A minibinder against a Panacea domain-containing protein from Lactobacillaceae

The starting design was a 70-residue minibinder that laid two helices and their connecting loop against a Panacea domain-containing protein from Lactobacillaceae. All structures and binding outcomes here were computed, not measured.

Target sequence: MARAMDVADMIITEANDINHPVSNLQLQKIMYFLNVIHLLNTHTPLIDDARFEKWDYGPVIHSVYSEYSGHGANDIENPEQHTTLTRDARGQFNVISNRFNPNDLTDDERQFIRGNLGLFINFDPFTLVDESHLEPQWQDRRTNLYDDQRTINFYSDIGNQFWER

Starting binder: MTEKDIKILLAMFQLLIKIEEKLINAEKARKEDKKNGGFTDKEFARIKEELNEEKKEIMEFMIEFLKELE

The two are predicted to dock like this:
């Protein structure tokens, strides 16, 4: 299981390596559907440090969307440098700046992303939005977060696996 | 002032600059794209509010940091 930001940055890196850069909206949908496939295969999520939120344009990891919000609708050509400002227990100010390193993911996680990216990267982003809107849990506006078991239940029906068509 | 202190201060400025760039570029993209830069007006307003709150938090950290250097 991986951090949402590392998965995002791996997708951005791989998309650029194949000359198919992605927008922030497209990135969010790809992250979601890769997580769906991981749930179907293993009953565990790919991403474990954040939950998908139910936005009007479908599933979003809030922190990743905010990090890449400056790109608007434009393609993301490189992972961002991620900087965190903290105070430790002794009150000392600290700065942590990270550039994406693929080795922060396991070899299995990298192979999973590389092996499945092609299922989704060629979809129009709004087609992915429309497909996500078919889920009963997105239509259920009483809760704001996607639930893993509801995701598994819906996509376990092969008729709902639009990427197989 | 130590080299570490200088690096921390520079990082705080770099974060503030990055936030301003996000605000400017997101607003520009919204004006140039009928689909609001890939998200709705409600979602855009939420992101702007959060970026402005993050900016405020960094400025408060900067003030605290500078006071401790006195």
């Amino acid at each position: 299981m991986a951090r949402a930001m590392d998965v995002a940055d791996m997708i951005i890196t791989e998309a650029n390596d194949i000359n198919h850069p992605v927008s922030n909206l497209q990135l969010q949908k790809i992250m979601y559907f890769l997580n769906v496939i991981h749930l179907l295969n293993t009953h565990t999520p790919l991403i474990d440090d954040a939950r998908f939120e139910k936005w009007d344009y479908g599933p979003v990891i809030h922190s990743v969307y905010s990090e890449y919000s400056g790109h608007g609708a434009n393609d993301i050509e490189n992972p961002e440098q991620h900087t965190t400002l903290t105070r430790d227990a002794r009150g000392q100010f600290n700065v942590i700046s990270n550039r994406f390193n693929p080795n922060d993911l396991t070899d299995d996680e990298r192979q999973f992303i590389r092996g499945n990216l092609g299922l989704f990267i060629n979809f129009d982003p709004f087609t992915l939005v429309d497909e996500s809107h078919l889920e009963p849990q997105w239509q259920d506006r009483r809760t704001n977060l996607y639930d893993d078991q509801r995701t598994i239940n819906f996509y376990s029906d092969i008729g709902n696996q639009f990427w197989e068509r | 002032m130590t080299e570490k202190d200088i690096k921390i201060l520079l990082a705080m400025f770099q974060l503030l600059i990055k936030i301003e760039e996000k605000l400017i570029n997101a607003e520009k993209a919204r004006k140039e794209d009928k689909k609001n830069g890939g998200f709705t007006d409600k979602e855009f307003a939420r992101i702007k509010e959060e970026l402005n709150e993050e900016k405020k938090e960094i400025m408060e950290f900067m003030i605290e940091f500078l006071k401790e250097l006195e």

The binder's Ile8, Ala11, Met12, Leu15, Phe61 and Phe65 covered target strands bearing Leu85, Phe93 and Val95. Its Lys18 and Lys22 paired with target Glu67, while its loop and early second helix met target Trp55, Asp56, Tyr65 and Phe126. Substitutions below always refer to the binder, and each candidate was built on and compared with the current lead.

The verdict on L15Q with E43Y was sharply reduced predicted binding. In the first helix, Leu15 had packed against target Thr83 and Leu85; in the second, Glu43 had hydrogen-bonded to the target's Asp56 backbone. The candidate could not be placed reliably, so a polar glutamine on a greasy patch and a bulky tyrosine both remained suspects.

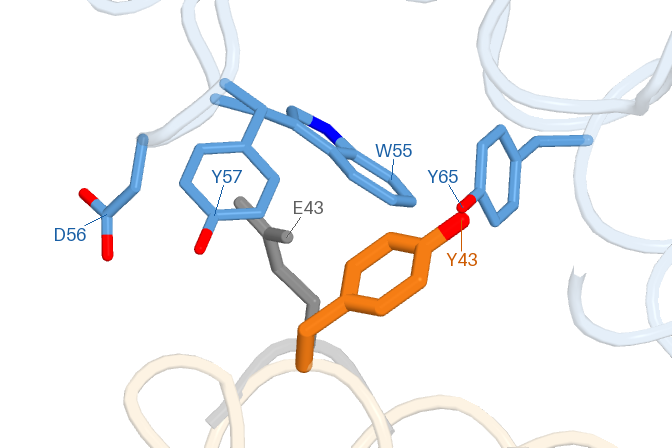
E43Y, overlaid on the earlier pose near target Trp55 and Asp56, with the old side chain gray, the new one orange and target residues blue. Each close-up shows one of several predicted models, with close polar atoms joined by dashes; the description keeps to bonds found in a majority of the models.

Against the target, the K35R, G37A and E64D candidate was predicted to perform better, and it became the current lead. In the loop, Arg35 kept the contact with target Phe126, while Ala37 settled against target Gly72 and Ala73 and made a backbone hydrogen bond to Tyr65. The shorter Asp64 lost a salt bridge to target Arg87. A snugger loop may have outweighed that loss.

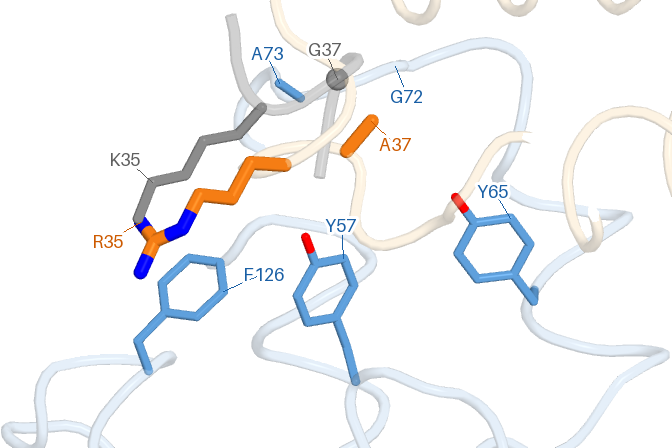
G37A and K35R near target Tyr65, Gly72, Ala73 and Phe126.

L15K with K22H amounted to a predicted downgrade. Lys15 traded leucine's packing for a hydrogen bond to the target's Thr83 backbone. His22 rested on target Gly70 but lost the salt bridge to Glu67, probably being too short and too weakly charged to replace lysine.

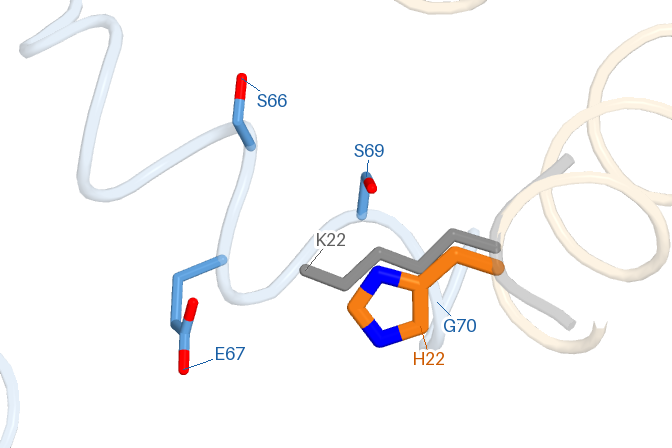
K22H near target Ser66, Glu67 and Gly70.

The M12R and R46K substitutions greatly reduced predicted affinity. Arg12 left target Leu85 for Val95 and the Phe93 backbone, and Lys46, in the second helix, lacked arginine's salt bridge to target Glu53. Binder Phe61 also came off Leu85. Either the new charge on a hydrophobic patch or the broken ion pair could have been responsible.

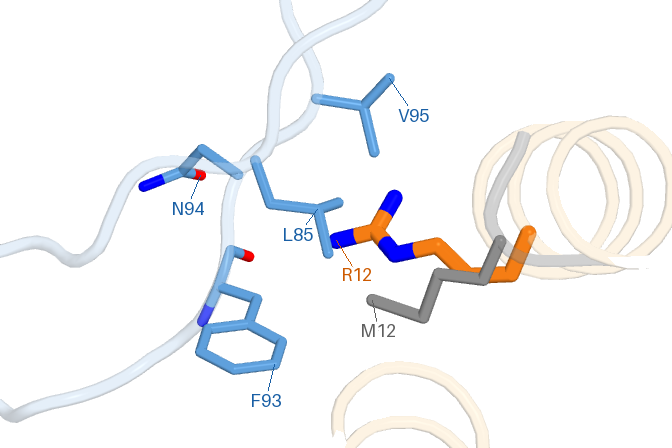
M12R near target Leu85, Phe93 and Val95.

Next came M12A with T40G, which computed as better and took over as the current lead. Ala12 only grazed target Leu85, and Gly40, in the loop, gave up threonine's hydrogen bond to target Asp56. Elsewhere, binder Ile8 reached target Asn94, and binder Arg35 and Asn36 reached target Tyr57 and Phe126, respectively. Smaller side chains may have let the binder reseat.

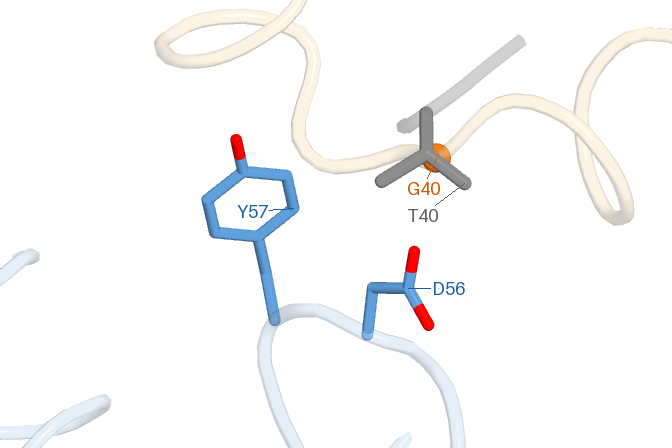
T40G near target Asp56 and Tyr57.

For K22Y, R35V and I58F, the predicted verdict was much weaker binding. Tyr22 moved its hydrogen bond from the target's Ser66 backbone to that of Glu67, and removed a positive charge near that acidic residue. Val35 and Phe58 kept their predecessors' target partners, so the contacts hardly explained so large a drop.

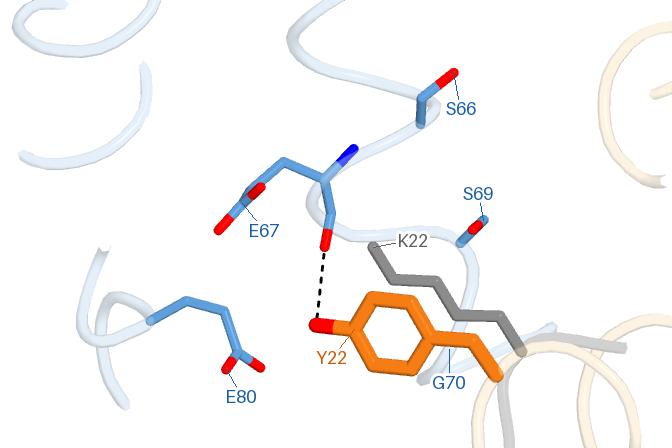
K22Y near target Ser66, Glu67 and Gly70.

The R35D, A37V and E68F candidate performed worse than the current lead in the prediction. Asp35 hydrogen-bonded to target Tyr57, and Val37 added packing on target Gly72 and Ala73. At the end of the second helix, Phe68 still touched target Phe93 but could not keep glutamate's salt bridge to Arg87, one plausible cost.

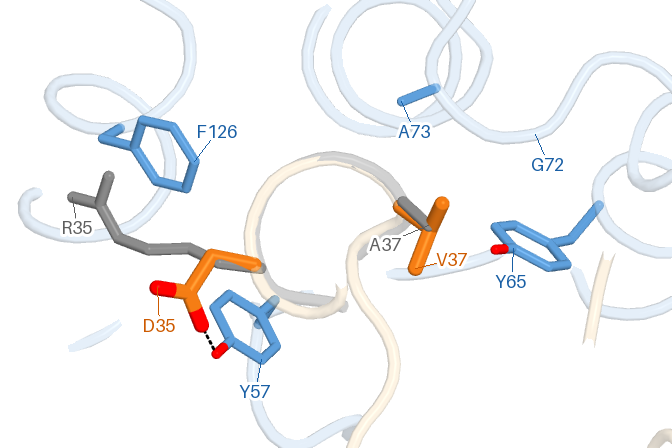
A37V and R35D near target Tyr57, Gly72, Ala73 and Phe126.

K4F with A12V could be read as neutral for predicted binding, and the current lead stayed. Phe4 exchanged a hydrogen bond to target Asn94 for packing on Phe93, and Val12 restored contact with target Leu85. Modest hydrophobic gains may have balanced the polar loss.

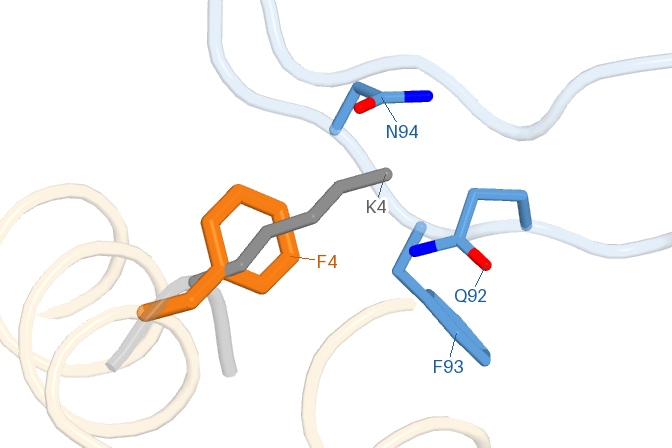
K4F near target Phe93 and Asn94.

Together, K7R, D33P and I47V lowered the expected affinity. Arg7, like lysine, only brushed target Val95. Pro33 lost touch with target Ala73, and binder Arg35 came away from target Tyr57 and Phe126, suggesting a shifted loop. In the second helix, Val47 seemed too small for the target's Trp55 and Tyr65, against which isoleucine had packed.

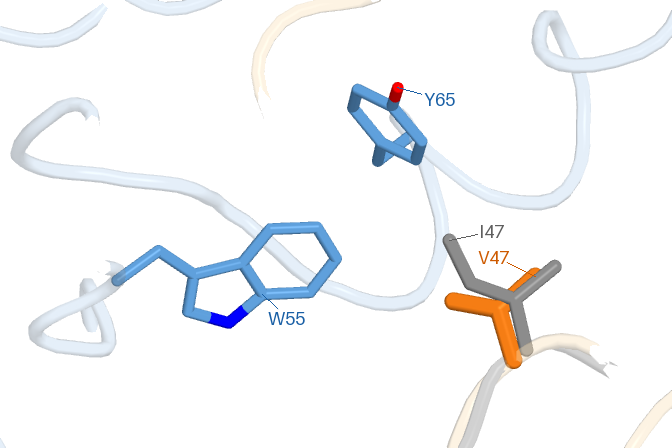
I47V near target Trp55 and Tyr65.

D64P with E68P came out worse in the computed comparison. Both positions left target Phe93, and the salt bridge from binder Glu68 to target Arg87 disappeared. Proline cannot donate a backbone hydrogen bond, so the end of the helix was probably distorted.

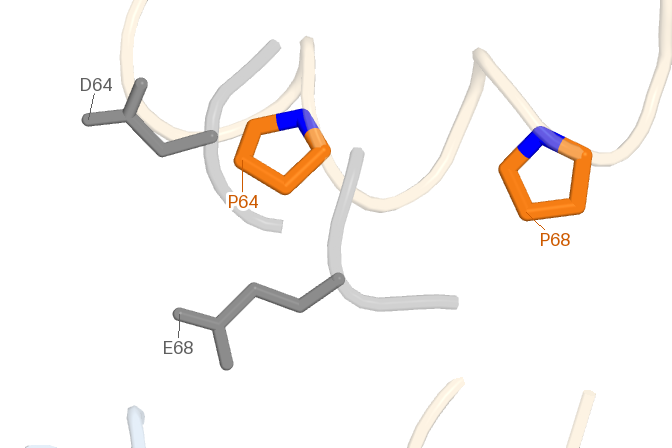
E68P and D64P, with the old binder overlaid on the new pose and no target residue close enough to draw.

On N36A with E43Q, the verdict was essentially unchanged predicted binding, and neither was kept. Ala36 only skimmed target Phe126, where asparagine had packed. Gln43 retained the contact with target Trp55 and the hydrogen bond to the Asp56 backbone. It also removed a negative charge beside that aspartate, without evident net benefit.

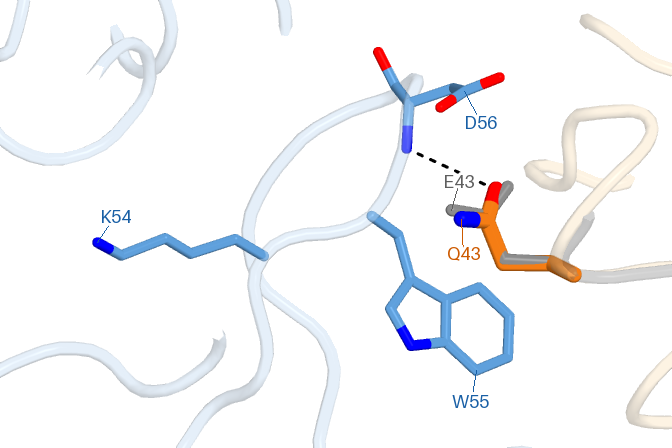
E43Q near target Trp55 and Asp56.

The N36F and A37I candidate was predicted to fare worse against the target. Phe36 stayed on target Phe126, and Ile37 kept the backbone hydrogen bond to target Tyr65 while adding contact with Gly72 and Ala73. No lost contact explained the result, though the larger side chains may have crowded the loop.

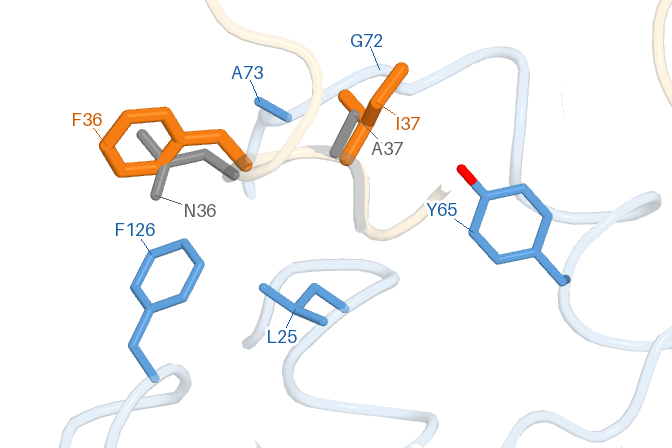
A37I and N36F near target Tyr65, Gly72, Ala73 and Phe126.

A26L with I47L was a predicted upgrade and became the current lead. Leu26, in the first helix, reached target Ser69 where alanine had made no lasting contact. Leu47 held target Trp55 and Tyr65 and added Ser66. Binder Lys18 and Lys22 also regained salt bridges to target Glu67. The leucines probably filled this area better, though neither was tested alone.

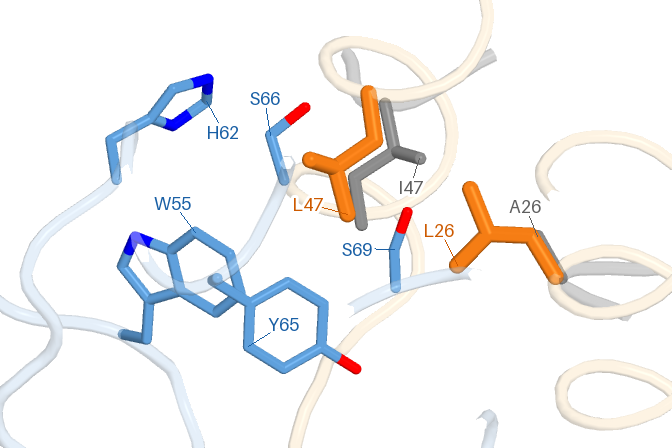
I47L and A26L near target Trp55, Tyr65, Ser66 and Ser69.

The K4V, L26Y and E50Y substitutions cut predicted affinity steeply. Val4 lost the hydrogen bonds to target Phe93 and Asn94. Tyr26 gained one to target Tyr65, and Tyr50 switched its bond from target His62 to Glu53. Binder Ile8, Arg35 and Asn36 all lost packing, suggesting that the added bulk nudged the binder out of place.

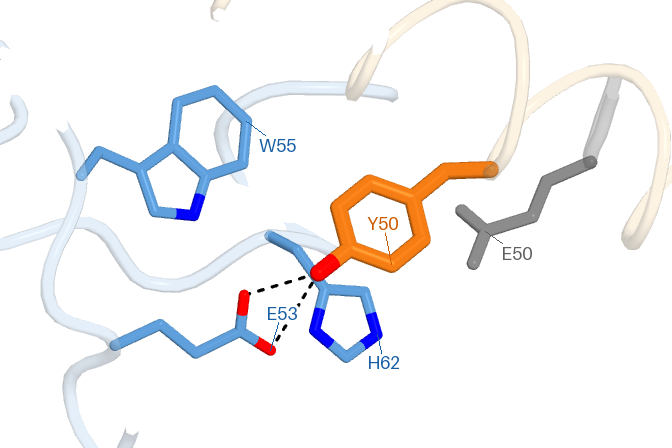
E50Y near target Glu53, Trp55 and His62.

Compared with the current lead, K7F, R35L and N36W computed as worse. Phe7 packed on target Val95, and Leu35 and Trp36 stayed on target Phe126. However, binder Lys4 lost its bond to the target's Phe93 backbone and binder Ile8 left target Asn94, so the larger residues may have disturbed the seating.

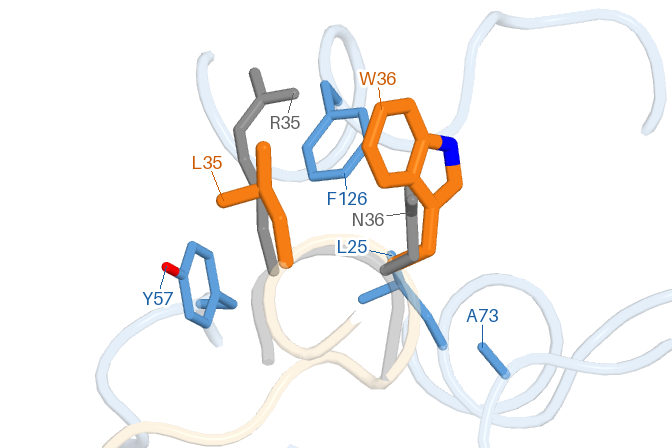
R35L and N36W near target Tyr57 and Phe126.

For R35A with F39M, the predicted verdict was about the same binding, and neither was adopted. Ala35 still touched target Tyr57 and Phe126, suggesting that arginine was not essential. Met39 kept target Trp55 but let go of Tyr65.

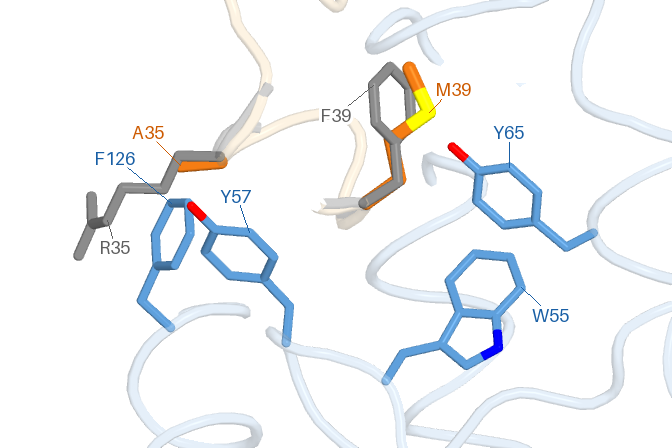
R35A and F39M near target Trp55, Tyr57, Tyr65 and Phe126.

The best design overall carried M12A, A26L, K35R, G37A, T40G, I47L and E64D. It was predicted to bind far better than the starting design, with a confidently modelled interface.

Final binder: MTEKDIKILLAAFQLLIKIEEKLINLEKARKEDKRNAGFGDKEFARLKEELNEEKKEIMEFMIDFLKELE

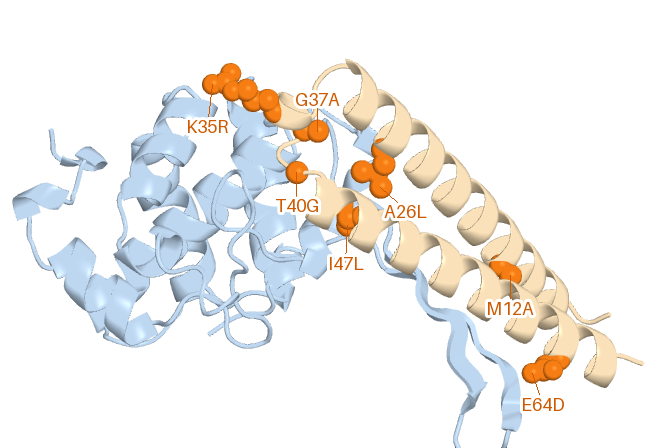
The final complex, with the target pale blue, the binder pale orange and the changed side chains as orange spheres.

The predictions favored hydrophobic cover for the target's Leu85, Phe93 and Val95 from binder Ile8, Leu15, Ile58, Phe61 and Phe65, with a small residue at position 12. They also favored binder Leu47 against target Trp55 and Tyr65, and binder Leu26 against target Ser69. Around these patches, the best design paired its Lys18 and Lys22 with target Glu67, its Arg46 with target Glu53, its Glu50 with target His62 and its Glu68 with target Arg87. Its loop did well with alanine at 37 and glycine at 40.

Since substitutions came in groups, the warnings are inferences. The predictions disfavored polar or charged replacements at binder position 15, arginine at 12, rings at 22 and 36, branched side chains at 37, valine at 47, tyrosines at 26, 43 and 50, and prolines in the loop or second helix.